Side-chain changes in a nanobody against a cyclic nucleotide-binding protein

The starting design is a 120-residue nanobody, modelled with all three CDR loops and part of its framework against a cyclic nucleotide-binding domain-containing protein from Bacteroidota. Structures and outcomes are computed rather than measured, with each effect on binding judged from a predicted complex.

Target: MIFQFKERFPELNPYWDKYLEFQKRMEVPAKTVLLEEGKTSQNYIYIEKGCVRLYFNNNGQDKNVQFFFEHEGLTSIDSFINDVPSAFTIETIEPSVVYMLPKKYVMQLMDELIHIHDFSKTLIQMSAQRQTHYMNEFLSFIRDTPEMRYQKLLSERPHIILRVPQNYIASYLGITTVHLSRIKTKIASGKAHF

Starting nanobody: QVQLVESGGGVVQPGRSLRLSCAASGFSINDEAMGWYRQAPGKQRELVASITPDGDPLNYADSVKGRFTISRDNSKNTMYLQMNSLKPEDTAVYYCATTVHSRRGVTLYWGQGTQVTVSS

A model of the two together, with the target as the first chain:
């Protein structure tokens, strides 16, 4: 959070710098759980290095919802805001360096900045962009075949294809690894439909 | 300032081998996942192989498993693709790729590509 906004609002450095010391820097191996499903989210997470997945358990199988990379931040937003159990687990995919900012300091920082017009306008715009992103993801699941969703990853977010294990990609697309393998073979042969 | 330069492509007969190299400059590959993609004429670019920063192979295309081996030498800032038992269907432009970290997020940076032609 702090590092994401500090670049955008350098004139607000006195506010950012006040909270830098309250961040906890963690170097963790792959498959480290940063937030367990069913726990209440108490931290905002910023990724300096590595890769993180957001997933939930469905009948004994983990279903990947989103992947996050360097210079991105996340939390389980409903749990963080409403003090409810998280519907999601947040876990590293690879060795990672993350910064954890406790919810208390996130809320204090927001209370201090909410009256600054340009900051508040930017928060509204970022929220609208995130809503648009999720609407587009939802529409894609209604309109697009799994083949088309994989092709969108190849064209728009190819870093996911490079860095994420194939079984996690298959889960993210809502298909089996066998189905993903079939799609990849079909694309390689030039028989994919668009 | 990231730059990736592929080399080692050429024209070979089926059943032969080639070794592709990807020399990186402007950054250290020590901290980056890297990979090889290929694009045949009239087809979409596909992932061939990827490798972790630590040198563990991560993903291979099903069509190349057992024939291709990805590796890296971080001391030479270089990634490799050993291609054995080449087939005509391996004919493509091969691209080196790496993640690039910026204030705007993570993107994938590409080399210019090297042509591999397997002709009967």
């Amino acid at each position: 959070m702090i590092f994401q906004f500090k670049e955008r609002f350098p004139e607000l450095n006195p506010y950012w710098d006040k909270y830098l010391e309250f961040q906890k820097r963690m170097e963790v191996p792959a498959k480290t759980v940063l937030l367990e499903e069913g726990k209440t989210s108490q931290n905002y997470i910023y990724i300096e290095k590595g890769c993180v997945r957001l997933y939930f358990n469905n009948n004994g199988q983990d279903k990947n919802v989103q992947f996050f990379f360097e210079h991105e931040g996340l939390t389980s937003i409903d749990s963080f805001i409403n003090d409810v159990p998280s519907a999601f687990t947040i876990e590293t995919i690879e060795p990672s360096v993350v910064y954890m900012l406790p919810k208390k300091y996130v809320m204090q920082l927001m209370d201090e900045l909410i009256h600054i017009h340009d900051f508040s306008k930017t928060l509204i715009q970022m929220s609208a962009q995130r809503q648009t992103h999720y609407m587009n993801e939802f529409l894609s699941f209604i309109r697009d075949t799994p083949e088309m969703r994989y092709q969108k990853l190849l064209s728009e977010r190819p870093h996911i294809i490079l860095r994420v294990p194939q079984n996690y990609i298959a889960s993210y697309l809502g298909i089996t690894t066998v189905h993903l393998s079939r799609i990849k073979t079909k694309i390689a042969s030039g028989k994919a439909h668009f | 300032q990231v730059q990736l330069v592929e080399s080692g492509g050429g024209v070979v007969q089926p059943g032969r081998s080639l070794r592709l190299s990807c020399a990186a400059s402007g950054f250290s590959i020590n901290d980056e996942a890297m990979g090889w993609y290929r694009q045949a004429p009239g087809k979409q670019r596909e992932l061939v192989a990827s490798i972790t920063p630590d040198g563990d192979p991560l993903n291979y295309a099903d069509s190349v498993k057992g024939r291709f081996t990805i590796s890296r030498d971080n001391s030479k800032n270089t990634m490799y693709l050993q291609m054995n038992s080449l087939k005509p269907e391996d004919t493509a432009v091969y691209y080196c790729a790496t993640t690039v970290h910026s204030r705007r997020g993570v993107t994938l940076y590409w080399g210019q590509g090297t042509q591999v032609t397997v002709s009967s």

Numbering is sequential along each chain, with no antibody scheme. The binder's L47, S50, L58, N59, V106 and L108 lie along the target's P158 to Q166, a partly helical stretch. Binder residues D31 and R103 form salt bridges with target K49 and E7 respectively, and binder H101 hydrogen-bonds to target E70. Each mutant is made from, and compared with, the best design so far.

What do N59Y, G105H and L108V do together?

Prediction: The mutant ranks far worse and cannot be placed reliably. N59 normally hydrogen-bonds to the backbone of target V164 and Q166, L108 rests against target P158 and H159, and G105 has no steady partner. Losing the amide or shortening the leucine could hurt, but the effects cannot be separated.

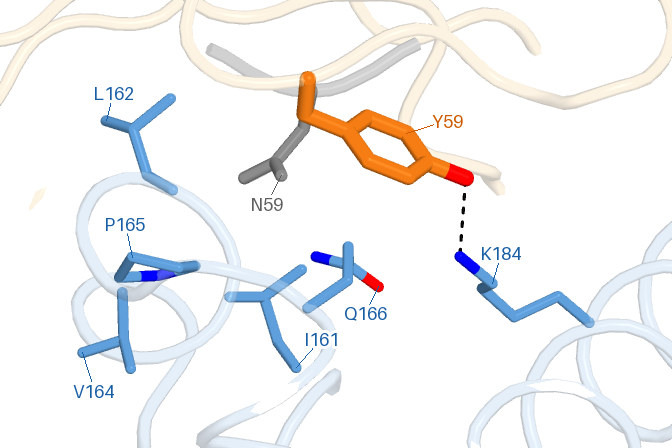
N59Y is shown with the old side chain gray, the new one orange, and target residues including V164, P165 and Q166 blue. The close-ups each come from a single predicted structure, whose polar contacts are dashed; some don't hold up in repeat predictions, and the text doesn't count them.

How does S50Y in CDR2 fare?

Prediction: It ranks worse. Serine sits against target L162 and hydrogen-bonds to its backbone, whereas the tyrosine mutant has no dependable placement. The ring may be too large for so close an approach.

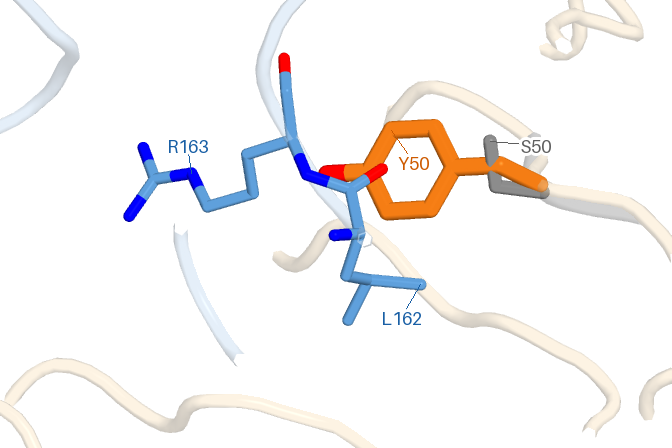
S50Y is overlaid on the earlier pose beside target L162 and R163.

What follows from combining D31E, M34W and T99K?

Prediction: The modelled interface deteriorates sharply. Beforehand, D31 pairs with target K49, M34 grazes target L162, and T99 brushes target H159, L162 and R163. Afterwards the pose is uncertain. Tryptophan's bulk or a lysine near the target's arginine could be responsible.

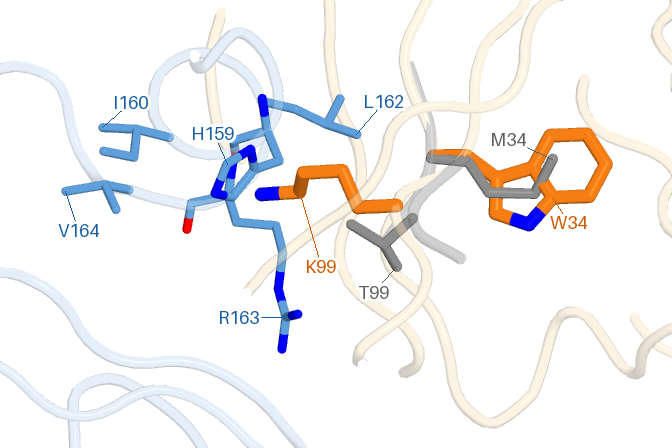
T99K and M34W are overlaid on the earlier pose near target H159, L162 and R163.

What is the effect of S50N?

Prediction: This mutant ranks far worse. Asparagine can form hydrogen bonds, but no trustworthy pose shows it replacing serine's bond to target L162. Together with the tyrosine result, this suggests that the site needs a small side chain.

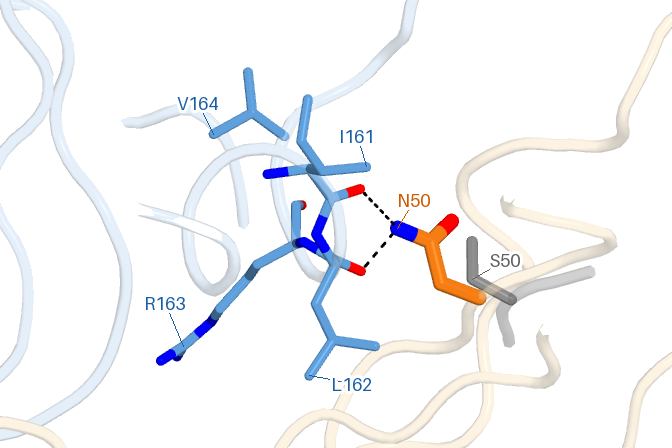
S50N appears with target I161 through V164.

How does T98Y in CDR3 compare?

Prediction: It ranks worse. Threonine only skims target L162, and with tyrosine the binder's position becomes unclear. The ring might disturb the base of the loop, though the contacts do not settle this.

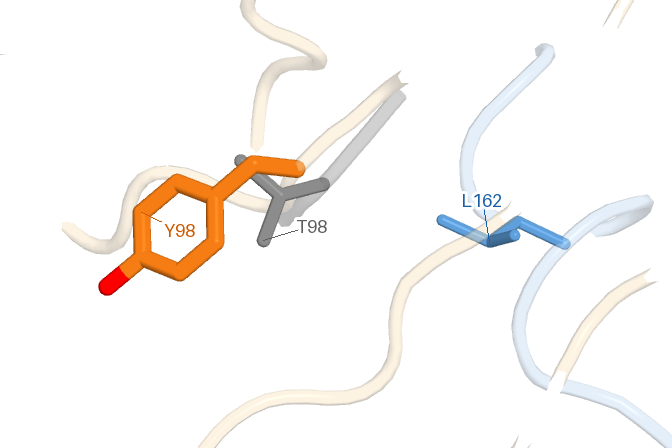
T98Y is shown beside target L162.

What happens with N59Q in CDR2?

Prediction: The modelled interface deteriorates, leaving no reliable pose. Glutamine keeps the amide but adds a carbon, so asparagine's hydrogen bonds to the backbone of target V164 and Q166 probably depend on its exact reach.

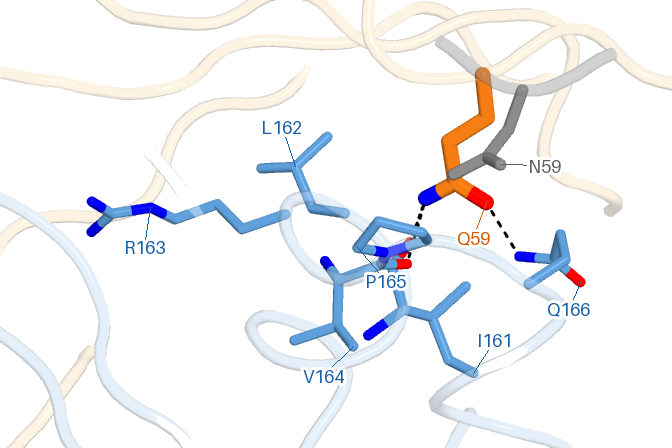
N59Q appears with target I161 through Q166.

Where does G35P in CDR1 rank?

Prediction: It ranks far worse. Glycine makes only glancing contact with target L162, and the proline mutant cannot be positioned with confidence. Proline restricts the backbone and removes its NH, which may distort the strand.

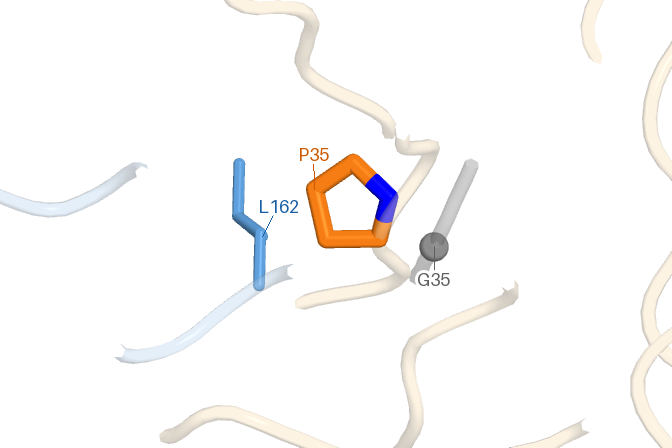
G35P is shown beside target L162.

What does T99Y do in CDR3?

Prediction: The mutant ranks worse. Threonine's light contacts with target H159, L162 and R163 give way to an uncertain pose. Light contact may not mean there is room for a ring.

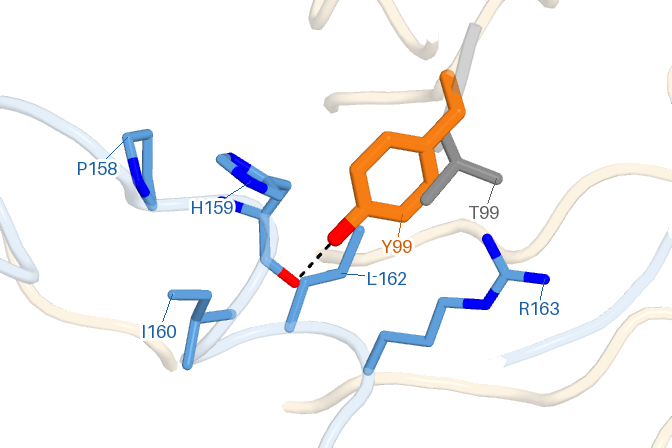
T99Y appears among target residues including H159, L162 and R163.

How do G35V, A97F and R103Y fare together?

Prediction: The modelled interface deteriorates, and no clear arrangement emerges. The small G35 and A97 both graze target L162, so larger residues may crowd it. Tyrosine also lacks the charge behind R103's salt bridge to target E7. No single mutation can be blamed.

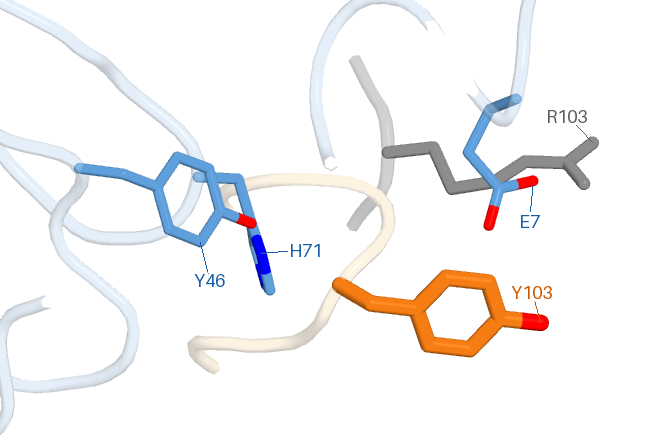
R103Y is overlaid on the earlier pose near target E7, Y46 and H71.

What comes of H101S in CDR3?

Prediction: The modelled interface improves greatly, and H101S is carried forward. Serine still lies against target E70 but lacks histidine's hydrogen bond. Meanwhile, binder E32 takes over the salt bridge to target K49, and binder D31 switches to a backbone hydrogen bond with that lysine. The smaller residue may let the loops settle more comfortably.

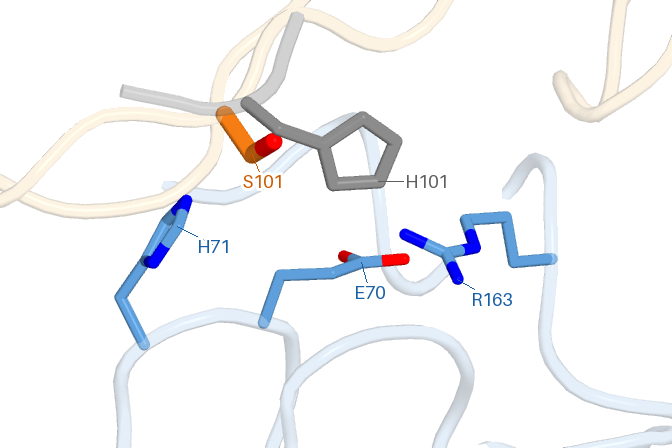
H101S is shown with target E70, H71 and R163.

How does A33V in CDR1 affect this design?

Prediction: It ranks better and is kept. Alanine meets target R163, while valine also reaches target L162, suggesting that its extra methyl groups fill spare space. Binder T99 gains a hydrogen bond to target R163, although binder N59 loses one to the backbone of target I161.

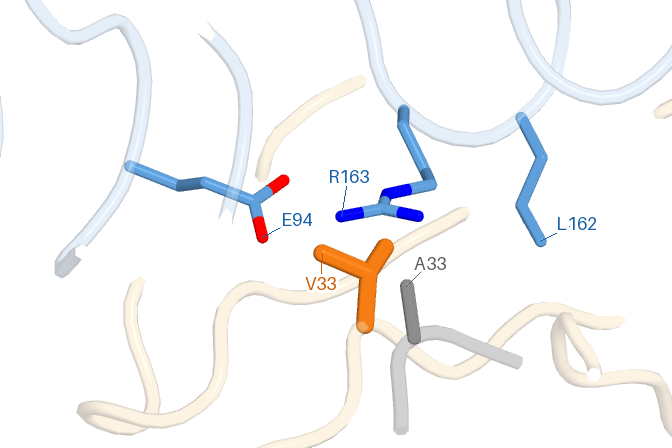
A33V appears with target E94, L162 and R163.

What if D31E, M34F and R103F are added?

Prediction: The mutant ranks far worse, with no credible pose. Before the change, D31 has a backbone hydrogen bond with target K49, M34 skims target L162, and R103 brushes target E7 and H71. Aromatic bulk or lost charge may matter, but the cause is not isolated.

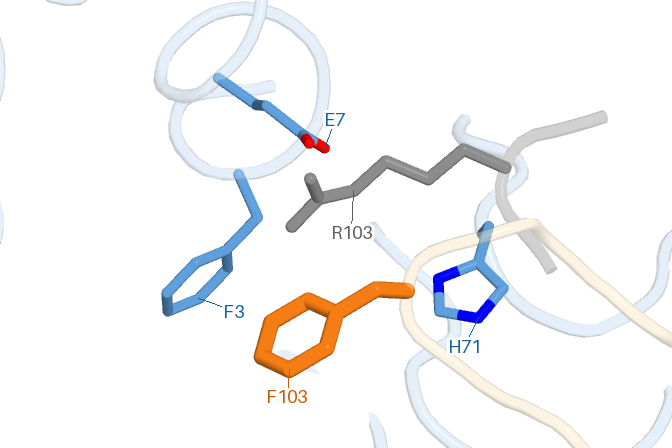
R103F is overlaid on the earlier pose near target F3, E7 and H71.

What do E32K, P53S and D54E do across CDR1 and CDR2?

Prediction: The modelled interface improves, and all three join the best design so far. The longer E54 rests against target P95, which aspartate only grazed, and S53 now brushes it too. K32 has no steady partner, so the salt bridge to target K49 passes from binder E32 back to D31. Binder V33 gains contact with target E94, and binder S101 hydrogen-bonds to target E70. Credit belongs to the set.

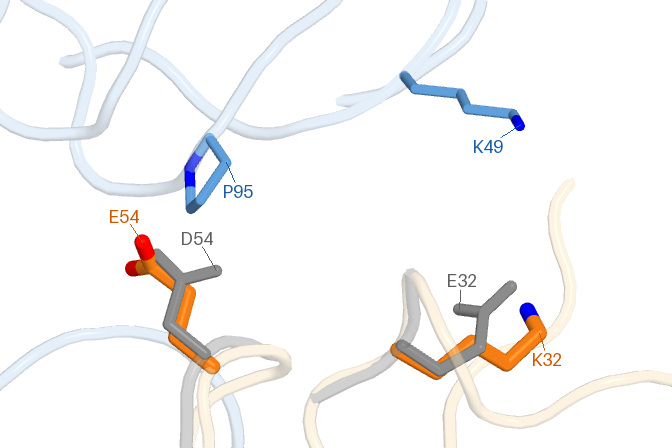
D54E and E32K are shown with target K49 and P95.

How does S101A compare?

Prediction: The ranking is about the same, so serine stays. Alanine keeps the contact with target E70 without the hydrogen bond. Elsewhere, binder E46 gains contact with target A188, and binder V106 loses target F69. Small size seems more important at position 101 than the hydroxyl.

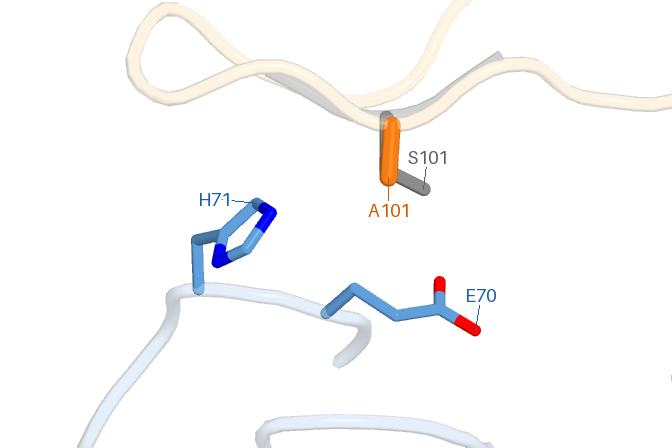
S101A appears beside target E70 and H71.

What is the effect of M34K in CDR1?

Prediction: The modelled interface deteriorates severely. Both residues merely graze target L162, and contacts elsewhere are both gained and lost, including the loss of binder V33's contact with target E94. These shifts do not explain so large a drop. This position usually faces a nanobody's core, where a charge could be disruptive.

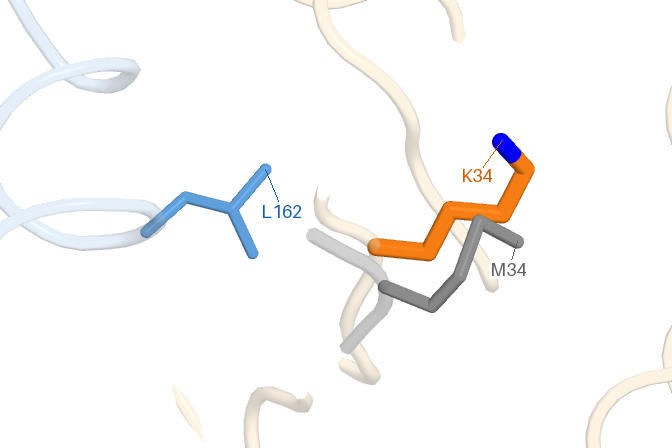
M34K is shown beside target L162.

How does R103K in CDR3 fare?

Prediction: It ranks about level, and arginine is retained. Lysine preserves the salt bridge to target E7 and also lies against that residue, suggesting that either positive side chain serves.

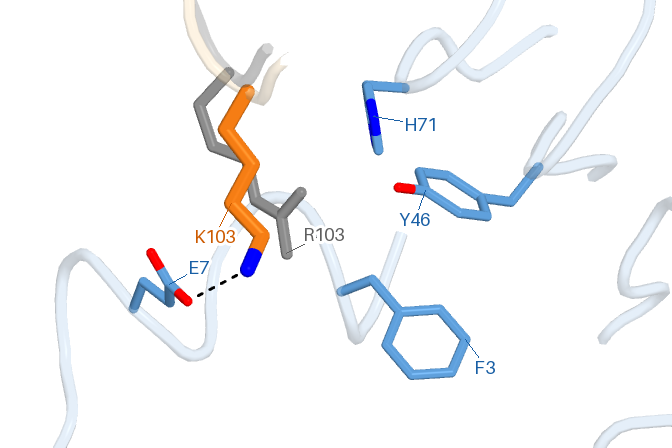
R103K appears with target F3, E7, Y46 and H71.

What does V33A do in this setting?

Prediction: The mutant ranks worse. Alanine keeps target R163 but loses target E94 and L162. Binder Y37, S50 and N59 regain contacts, apparently without making up for valine's fuller fit.

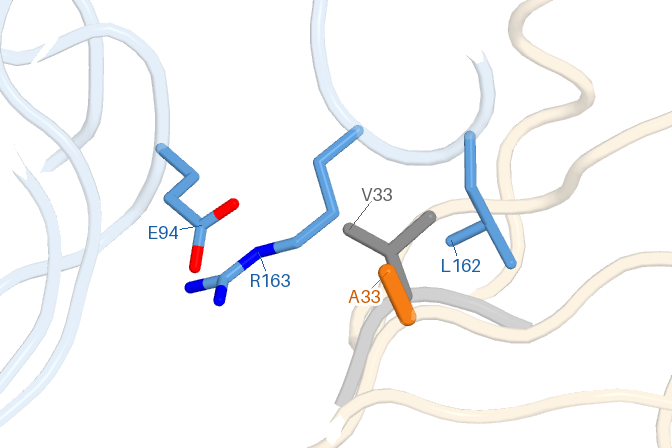
V33A is shown with target E94, L162 and R163.

The best design overall carries E32K, A33V, P53S, D54E and H101S. It ranks far better than the start, and its interface is predicted with confidence.

Final nanobody: QVQLVESGGGVVQPGRSLRLSCAASGFSINDKVMGWYRQAPGKQRELVASITSEGDPLNYADSVKGRFTISRDNSKNTMYLQMNSLKPEDTAVYYCATTVSSRRGVTLYWGQGTQVTVSS

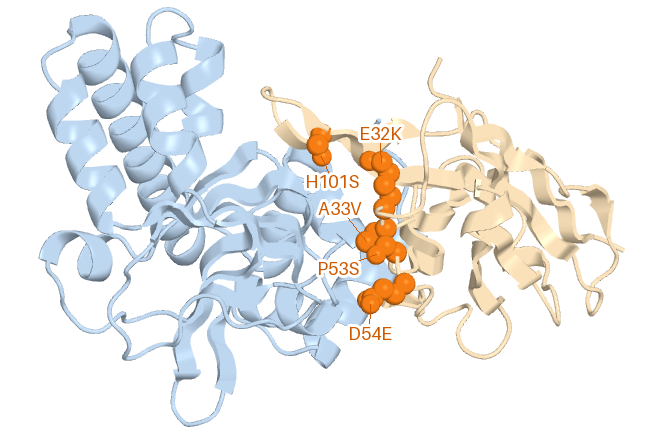
The final complex shows the target in pale blue and the binder in pale orange, with side chains that differ from the start as orange spheres.

The predictions favor a binder that fits closely around the target's P158 to Q166. On the binder, V33, L47, L58, V106 and L108 supply nonpolar contact, N59 reaches the target backbone, and T99 hydrogen-bonds to target R163. Around this patch, they favor serine or alanine at binder position 101 facing target E70, and accept arginine or lysine at 103 facing target E7. Binder D31 pairs with target K49, while binder K32, S53 and E54 are supported only as a group.

The predictions also favor keeping the binder's M34, G35 and S50 near target L162. They argue against lysine at 34, proline at 35, larger residues at 50, a longer amide at 59, tyrosine at 98 or 99, and trimming V33 to alanine.